Researcher: The target is the TPR domain-containing ancillary SecYEG translocon subunit/cell division coordinator CpoB from Rhodobacterales.

Target sequence: MSDTDSFIEEVTEEVRRDRLFRLMRRYGWIAILAILLLVGGAAWNEWRKAQARATAQDFGDSILSALSAEDRAARATALANVDAPNPEAAAVVDLLAAAEGADQDPEAAAARLLDIADRDATLSVYRQIATLKAVTLPGSGLSVEDRRTRLEGMVSEGGVVRLLAEEQLALLALETGDRAGALEALTRIAVDAEATAGLRRRVTQVIVALGEEPPDTPMADPDTATVLQ

Starting nanobody, numbered sequentially along the chain: QVQLVESGGGSVQAGGSLRLSCAASGYTDSILLIAWFRQAPGKGDERVAVIYKKIGSTNYADSVKGRFTISQDNAKNTVYLQMNSLKPEDTALYYCASVGPGVYDPNGYNWGQGTQVTVSS

Folding the sequences together gives this model.
Amino acid sequence: MSDTDSFIEEVTEEVRRDRLFRLMRRYGWIAILAILLLVGGAAWNEWRKAQARATAQDFGDSILSALSAEDRAARATALANVDAPNPEAAAVVDLLAAAEGADQDPEAAAARLLDIADRDATLSVYRQIATLKAVTLPGSGLSVEDRRTRLEGMVSEGGVVRLLAEEQLALLALETGDRAGALEALTRIAVDAEATAGLRRRVTQVIVALGEEPPDTPMADPDTATVLQ
Amino acid sequence: QVQLVESGGGSVQAGGSLRLSCAASGYTDSILLIAWFRQAPGKGDERVAVIYKKIGSTNYADSVKGRFTISQDNAKNTVYLQMNSLKPEDTALYYCASVGPGVYDPNGYNWGQGTQVTVSS
């Protein structure tokens, strides 16, 4: 009785080990393959991170070298030769190049800025910054109507730059002699709850410069003060 | 950034004339308008005159209409305020301010230190 139970248990143990070894041999290469894929994937990921880091450092060094040129024209030319690794980096370089070249050739700078503004692959914030810079650039060659159309498009898009575009539309109205339209727009901006303190101050200063009294601002609003934290 | 320097202030008898100058330097191509202000003793600021540089149109406070004239010389980047028929109540610190788009001038709004005008009885 006891020896038979021991023998059965011993044989059962041996058979289970054999079946387990055959199962490991048949599927063990899958486990080894999975480990190799994980290690290979991790090594590939680390190699891609190292390449991305080196590319970003080379790009940064190229920008710093270009910005070390002695004058704005030389910096603009050097920036035009910087190789950008992706569309966002290209937009940054092009914005810098337009800024450096704007004094010498504002029409070319505006054209470069509008090219950035029209890129579908570029983040909307860079497109909007490029639009604002182009439509406000003195000597750009942009018509009043072209500037108005682009600014109105930014207002319709909404978001963070809506009020900045509305400010520029008000200043465009001043440029064209529409004092009443400008005052109406500036007054709306001054009481807009989304206006930053800096924007509200600028708009108020323009209203005063035009010879009018600015509207009362909600300075003591506890909810507005809490949100600005 | 735009810098503004006023000159031409001084003392004059009532009925006299002065010409103030506002010389602009720096990023002057961005300037949309220049306004003259005055601050009389014990009073707040008053906008006296404005010129819209691109179209050349002007606007004046009612207190100075017909006596003061604002003009510009773009070759010198200078705006003038011709003050005629001066009265003792015109005694103030006169200063100019410029407005331009904030995108190219982070302040967008600049002013000078001012020039004193004193009109004696």
């Amino acid at each position: 009785m006891s020896d038979t139970d021991s023998f059965i248990e011993e044989v059962t143990e041996e058979v289970r080990r054999d079946r387990l070894f055959r199962l490991m041999r048949r599927y063990g290469w899958i486990a080894i393959l999975a480990i190799l894929l994980l290690v290979g994937g991790a090594a590939w990921n680390e190699w891609r991170k190292a390449q991305a880091r080196a590319t970003a450092q080379d790009f940064g060094d190229s920008i710093l070298s270009a910005l070390s040129a002695e004058d704005r024209a030389a910096r603009a030319t050097a920036l035009a030769n910087v190789d950008a690794p992706n569309p966002e980096a290209a937009a940054v370089v092009d914005l810098l190049a337009a800024a450096e070249g704007a004094d010498q050739d504002p029409e070319a700078a505006a054209a470069r800025l509008l090219d950035i503004a029209d890129r579908d692959a570029t983040l909307s914030v860079y497109r909007q910054i490029a639009t604002l810079k182009a439509v406000t650039l003195p000597g750009s060659g942009l018509s009043v109507e072209d500037r108005r159309t682009r600014l109105e498009g930014m207002v319709s898009e909404g978001g963070v730059v809506r009020l900045l575009a509305e400010e520029q539309l008000a200043l465009l109205a001043l440029e064209t002699g529409d004092r009443a339209g400008a005052l109406e727009a500036l007054t709306r901006i001054a009481v807009d709850a989304e206006a930053t303190a800096g924007l509200r101050r600028r708009v108020t200063q323009v209203i005063v410069a035009l010879g009018e009294e600015p509207p009362d601002t909600p300075m003591a609003d506890p909810d507005t003060a809490t949100v600005l934290q | 950034q735009v810098q503004l320097v006023e000159s031409g202030g001084g003392s004059v008898q009532a009925g006299g004339s002065l010409r103030l100058s506002c010389a602009a330097s720096g990023y002057t191509d961005s300037i949309l308008l220049i306004a003259w202000f005055r601050q009389a003793p014990g009073k707040g600021d008053e906008r006296v005159a404005v010129i819209y540089k691109k179209i050349g149109s002007t606007n004046y406070a009612d207190s100075v209409k017909g006596r003061f004239t604002i003009s510009q010389d773009n070759a010198k980047n200078t705006v003038y305020l011709q003050m005629n028929s001066l009265k003792p109540e015109d005694t103030a610190l006169y200063y100019c301010a410029s407005v331009g788009p904030g995108v190219y001038d982070p302040n967008g709004y600049n002013w000078g230190q001012g020039t004193q005008v004193t009109v004696s009885s």

Modeller: All structures and outcomes here are computed predictions, untested by experiment.

Researcher: What happens with S to F at position 30 and L to I at position 33, both in the nanobody's CDR1?

Modeller: This mutant is predicted to bind worse, so the starting design remains the parent sequence. S30 originally grazes the target's P138, and L33 lies lightly against target L174, A209 and L210. The mutant has no reliable placement on the target, so its contacts cannot tell us which mutation is responsible.

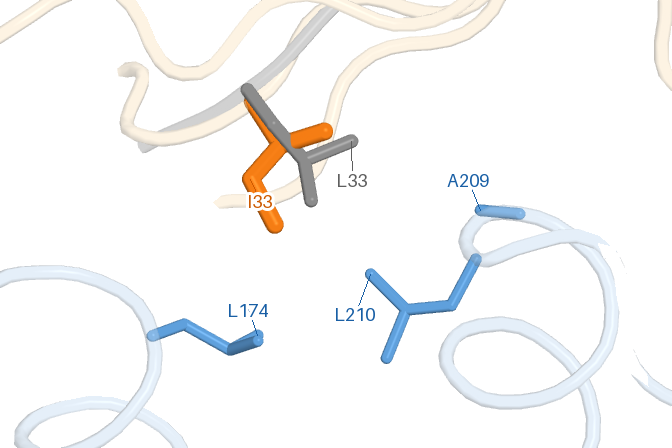
L to I at position 33 overlaid on the parent pose near L174, A209 and L210, with the old side chain gray, the new one orange and target residues blue. In every panel, a dashed line is a polar contact in that particular model; the text counts only contacts that most of the models share.

Researcher: And S to F at position 30 with I to A at position 55, in CDR2?

Modeller: It ranks lower, and neither mutation is kept. I55 skims the target from L174 to G177, and alanine shortens that reach. The binding mode is again uncertain. Both mutants contain F30, but each has a second mutation, so we cannot blame the phenylalanine.

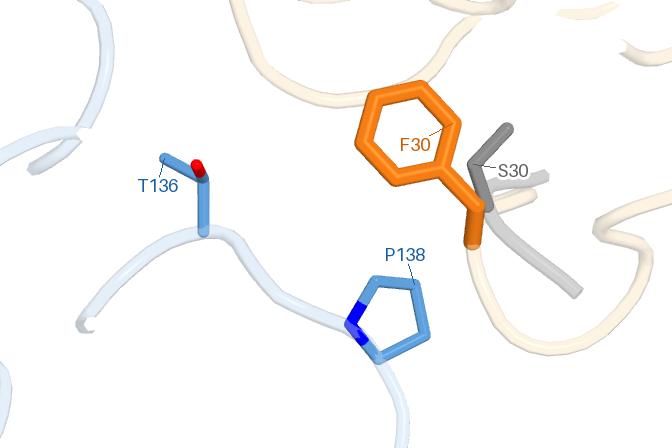
S to F at position 30, with target T136 and P138.

Researcher: What about S to F at position 30 with two CDR3 mutations, P to Y at position 101 and Y to Q at position 109?

Modeller: That is a far better predicted binder and becomes the parent sequence. F30 now rests on target P138, a ring against a ring. Where P101 packed only on target T136, Y101 also covers L171 and hydrogen bonds to E175. Tyrosine plausibly suits this mixed surface because it offers both a nonpolar face and a polar tip. Q109 gives up the old tyrosine's packing on target Q205 and only brushes R202, Q205 and V206. F30 was not enough in its earlier pairings, which points toward CDR3, though no mutation is isolated.

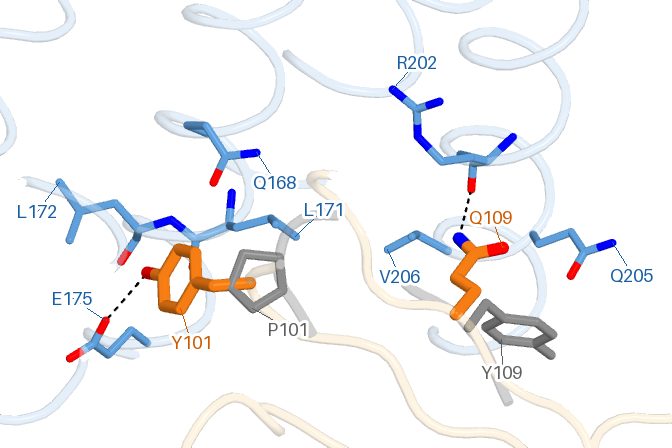
P to Y at position 101 and Y to Q at position 109, with target L171, E175, R202, Q205 and V206.

Researcher: How does Y to F at position 52 in CDR2 fare with D to Y at position 105 in CDR3?

Modeller: Together they are expected to reduce affinity sharply, and the parent sequence stands. F52 lies against target L210 just as Y52 did. D105 had no stable contact, and Y105 only grazes target R202. The nanobody shifts, its Y104 gaining packing on target L137 while its D29 leaves P138. These modest changes do not readily explain so large a drop.

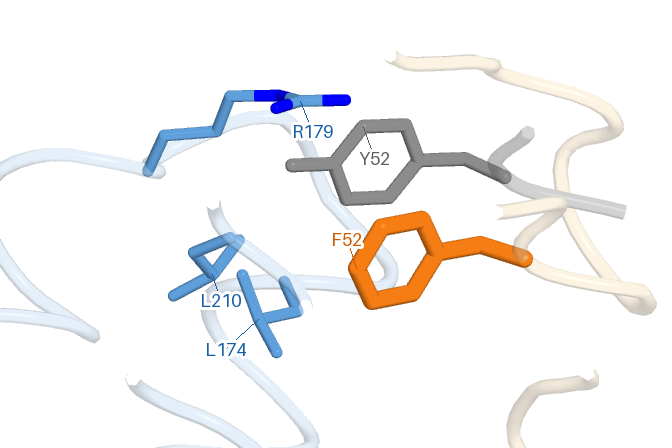
Y to F at position 52, with target L174, R179 and L210.

Researcher: Suppose we take Y to L at position 101 and Q to V at position 109.

Modeller: The mutant ranks far lower and is set aside. No dependable pose emerges. Leucine is hydrophobic but cannot make Y101's hydrogen bond to target E175, which may matter. Valine replaces a glutamine that had little contact, and its share is unknown.

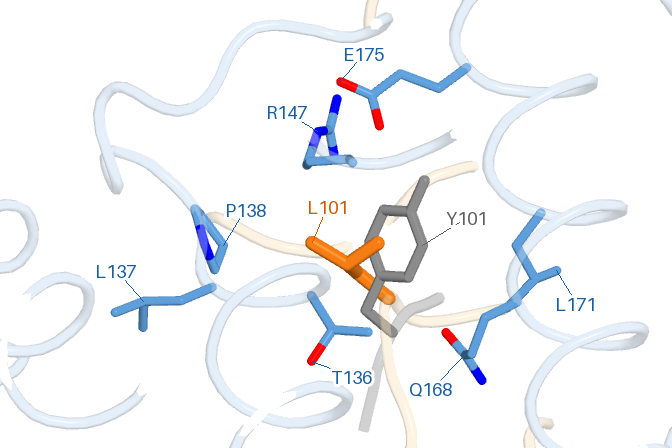
Y to L at position 101 overlaid on the parent pose, with target T136, L171 and E175.

Researcher: What comes of V to L at position 50 in CDR2 and Y to H at position 101?

Modeller: Binding is predicted to be worse, so we keep the parent sequence. V50 only skimmed target A209, whereas L50 packs on L210, and the nanobody's Y52 gains contact with target L174. However, H101 merely brushes the T136, L171 and E175 patch that tyrosine engaged, perhaps because it is shorter. The nanobody's K54 also ends up near target R147, bringing positive charges together.

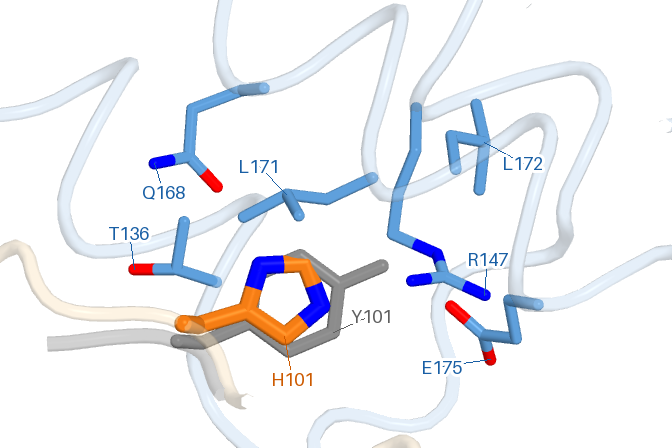
Y to H at position 101, with target T136, R147, L171 and E175.

Researcher: And D to E at position 29 in CDR1, with Q to L at position 109?

Modeller: This pair is expected to enhance affinity, and both mutations enter the parent sequence. Unlike the loosely placed glutamine, L109 packs on target Q205 and hydrogen bonds to it through its own backbone. Leucine may fit against the nonpolar stretch of that side chain and so position the loop. The pose shifts, bringing the nanobody's Y104 onto target R202. E29 loses the contact D29 had with target P138, so position 109 is the likelier source of the gain.

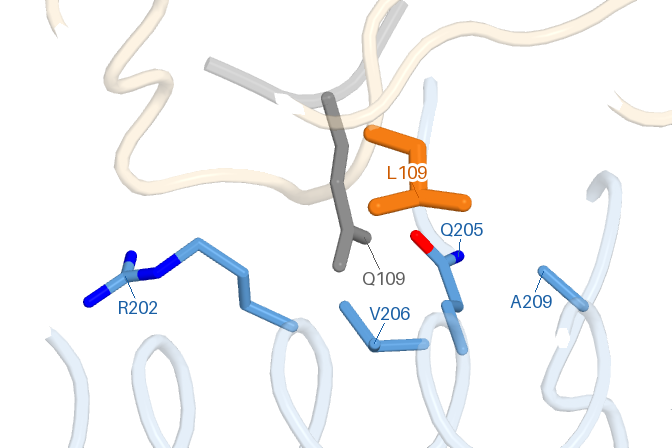
Q to L at position 109, with target R202, Q205, V206 and A209.

Researcher: How about Y to H at position 101 with P to L at position 106 in CDR3?

Modeller: It is a poorer predicted binder and is not carried forward. In the current parent sequence, Y101 hydrogen bonds to target E175 and to the backbone of L171 and L172. H101 packs on T136, L171 and L172 but makes none of those bonds. P106 lay lightly by target G198 and R201, whereas L106 packs on R202 and bonds to it through its own backbone. Meanwhile the pose moves and the nanobody's Y104 leaves R202. The lost tyrosine bonds may outweigh what leucine adds.

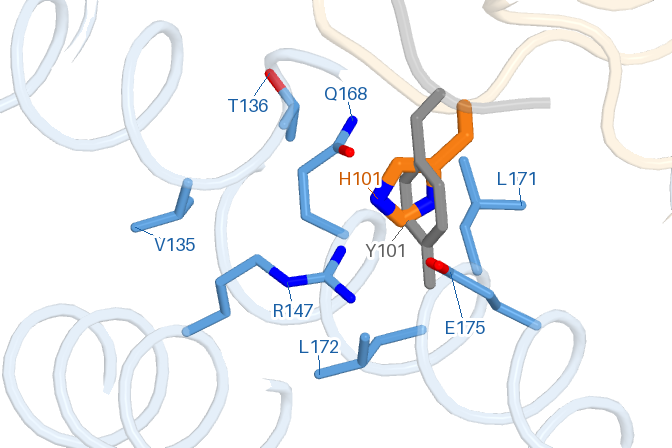
Y to H at position 101, with target T136, L171, L172 and E175.

Researcher: What do L to F at position 32 in CDR1 and G to D at position 108 in CDR3 do?

Modeller: The mutant is predicted to bind much worse, leaving the parent sequence unchanged. L32 sits against target L171 and E175, while G108 passes close to R202 and Q205. The mutant finds no trustworthy pose. Phenylalanine might crowd the patch shared with the nanobody's Y101, or position 108 might need glycine's small size and flexibility, but both ideas are guesses.

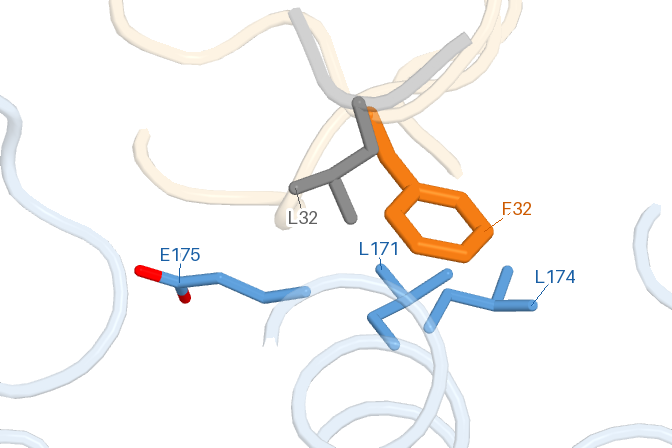
L to F at position 32 overlaid on the parent pose, with target L171, L174 and E175.

Researcher: Consider K to R at position 54 in CDR2 and Y to N at position 101.

Modeller: That ranks much lower and is dropped. K54 only grazed target E175; R54 forms a salt bridge with it but also approaches the positive R147. N101 packs on target T136 and bonds to its backbone, abandoning L171, L172 and E175. The nanobody moves, with its F30 reaching target L137 and its V103 reaching L132 and K133. It loses the hydrogen bonds from its R47 to target A209 and its L109 to Q205, along with Y104's packing on R202. Asparagine may be too short to hold the earlier arrangement.

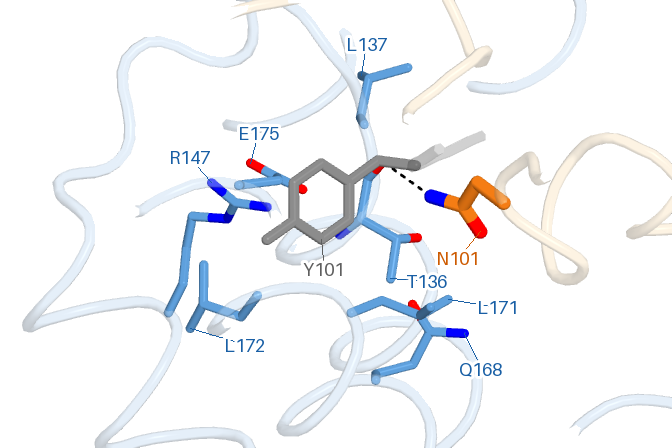
Y to N at position 101, with target T136, L171, L172 and E175.

Researcher: What about F to S at position 30, Y to G at position 101 and L to P at position 109?

Modeller: A large loss of affinity is expected, and we retain the parent sequence. The mutations remove the ring that covered target P138 and the whole side chain that reached L171 and E175. Proline also lacks a backbone NH, which could disrupt the bond to target Q205. With no credible pose, these effects cannot be separated.

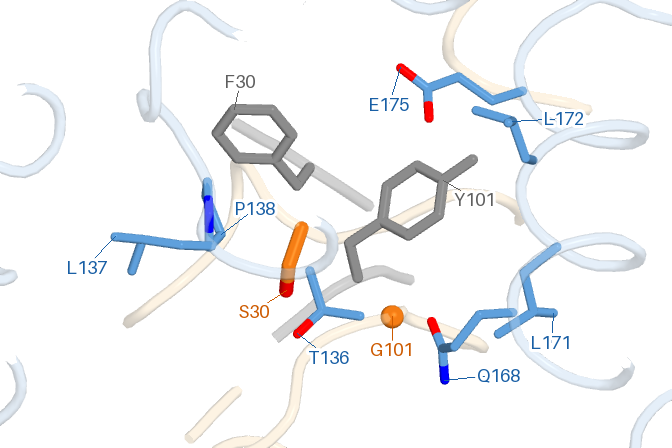
Y to G at position 101 and F to S at position 30, with target T136, P138, L171 and E175.

Researcher: And F to S at position 30, Y to P at position 101 and L to R at position 109?

Modeller: This too is a far poorer predicted binder, so nothing is adopted. Positions 30 and 101 return to their starting residues, giving up the aromatic side chains on target P138 and L171. Arginine puts a positive charge where leucine met target Q205, not far from R202. Repulsion is possible, but the placement is too uncertain to show it.

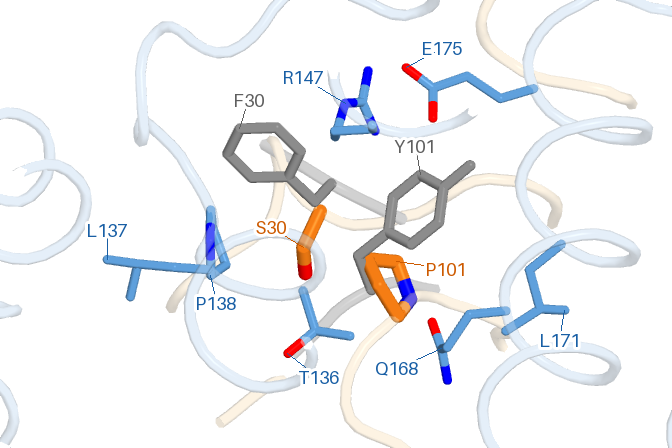
Y to P at position 101 and F to S at position 30, with target T136, P138, L171 and E175.

Researcher: How do Y to F at position 27 in CDR1, F to L at position 30 and Y to N at position 101 compare?

Modeller: The mutant ranks lower, and the parent sequence holds. F27 loses Y27's faint contact with target D103, while L30 still covers P138. N101 again bonds to the backbone of target T136 in place of tyrosine's wider network. The pose shifts, setting the nanobody's V103 against target K133, T136 and Q168, and its R47, Y104 and L109 lose the same interactions as in the other N101 mutant. That repetition implicates the asparagine.

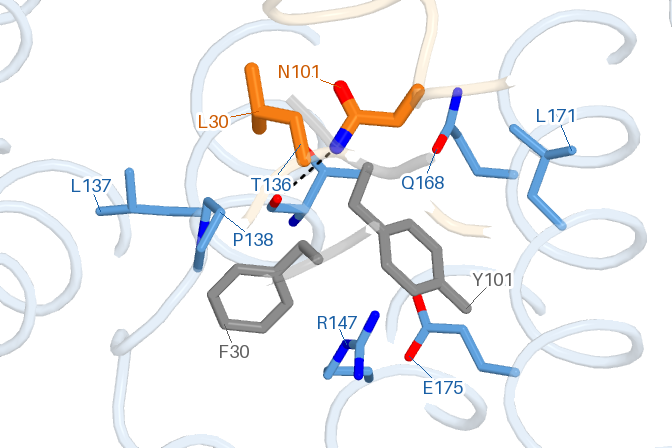
Y to N at position 101 and F to L at position 30, with target T136, P138, L171 and E175.

Researcher: What happens with Y to P at position 52 and I to A at position 55?

Modeller: This mutant is predicted to bind better and takes over as the parent sequence. Y52 had been hydrogen bonding to target R179 and packing on L210, and P52 has no lasting contact. A55 settles against target T176, where isoleucine only skimmed E175 and G177. The nanobody's Y101 also gains a hydrogen bond to target R147. The smaller residues may let CDR2 seat more closely. A55 appeared earlier in a lower-ranking mutant, so any benefit probably depends on its surroundings.

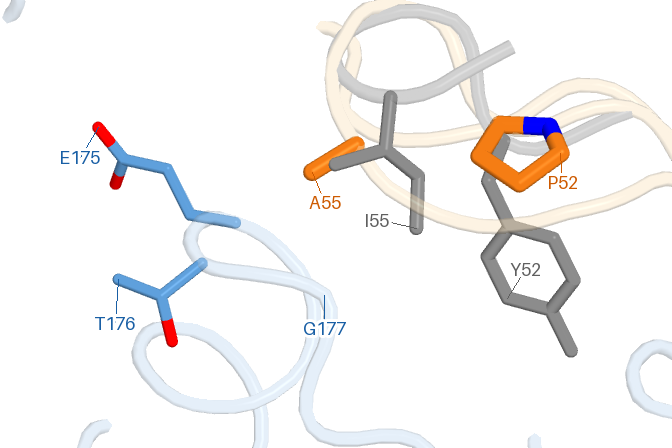
I to A at position 55 and Y to P at position 52, with the old binder overlaid on the new pose beside target E175, T176 and G177.

Researcher: And Y to H at position 27 with D to R at position 105?

Modeller: Predicted binding is about the same, so the parent sequence stays. The nanobody's Y27 now packs on target D103 and hydrogen bonds to it, whereas H27 only brushes it. R105 adds a bond from its backbone to target R202, where D105 had no steady contact. The loss and gain may cancel, or both may matter little.

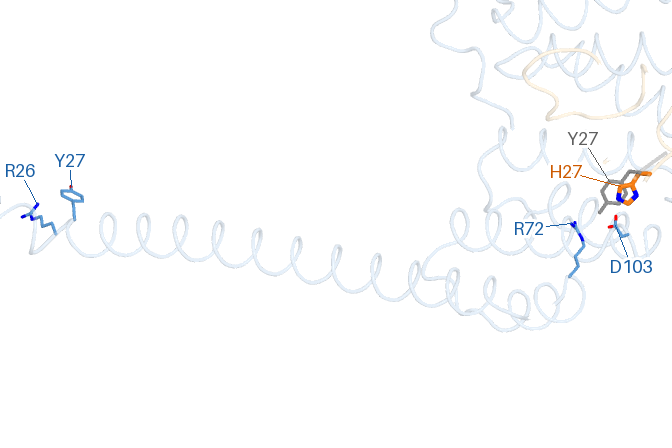
Y to H at nanobody position 27, with target R26, R72 and D103.

Researcher: What about N to R at position 59 in CDR2 and G to P at position 100 in CDR3?

Modeller: It ranks far lower, and both mutations are discarded. N59 lies lightly against target R179, L210 and G211, and G100 grazes L171. The mutant has no well-defined pose. Arginine could repel R179, and proline could distort the backbone next to the nanobody's Y101, but neither cause is established.

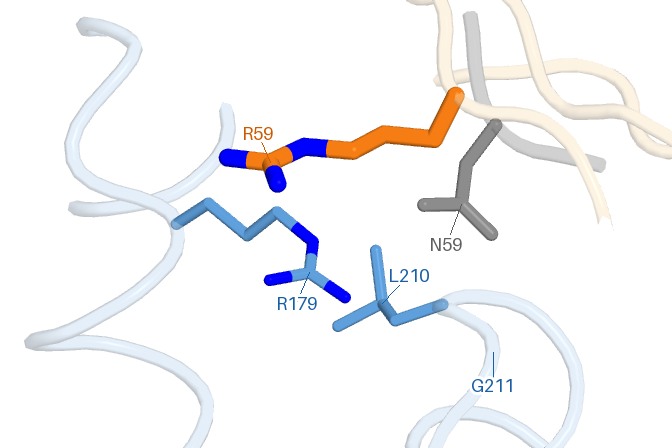
N to R at position 59, with target R179, L210 and G211.

Researcher: Which design is best overall?

Modeller: The one carrying E29, F30, P52, A55, Y101 and L109. It ranks far higher than the starting design, and its interface is predicted with confidence.

Final sequence: QVQLVESGGGSVQAGGSLRLSCAASGYTEFILLIAWFRQAPGKGDERVAVIPKKAGSTNYADSVKGRFTISQDNAKNTVYLQMNSLKPEDTALYYCASVGYGVYDPNGLNWGQGTQVTVSS

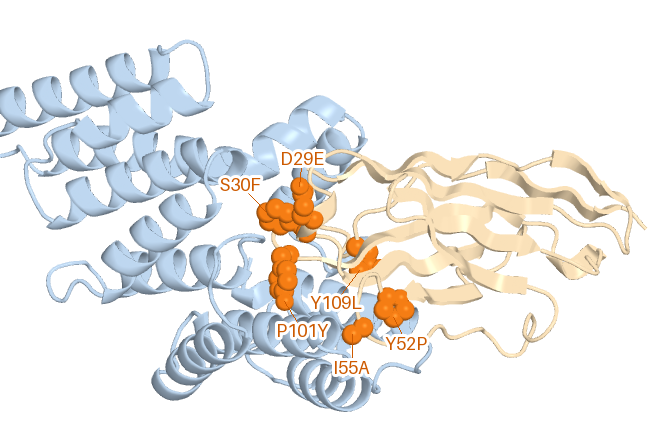
The whole final complex, with the target pale blue, the binder pale orange and side chains that differ from the start as orange spheres.

Researcher: What does this target want from a binder?

Modeller: The predictions most consistently favor tyrosine at nanobody position 101, where its ring packs on target T136, L171 and E175 and it hydrogen bonds to R147, E175 and the backbone of L171 and L172. Every mutant replacing it ranks lower, although each carries other mutations too. Around it, the nanobody's L32 covers the same L171 and E175 patch, K54 supplies a positive charge for E175, and a small A55 fits against T176.

On the target's Q205 to A209 stretch, the predictions favor leucine at nanobody position 109, with its backbone available to bond to Q205. Nonpolar packing comes from the nanobody's V99 on V206, A35 on A209, and framework F37 on V208 and A209, while its R47 bonds to the A209 backbone. In CDR1, hydrophobic F30 joins E29 on target P138, and Y27 bonds to target D103.

The main thing to avoid is a shorter side chain at nanobody position 101. More tentatively, the predictions argue against extra bulk at 32, replacing the glycines at 100 and 108, proline at 109, and arginines at 54, 59 or 109, near the target's own arginines.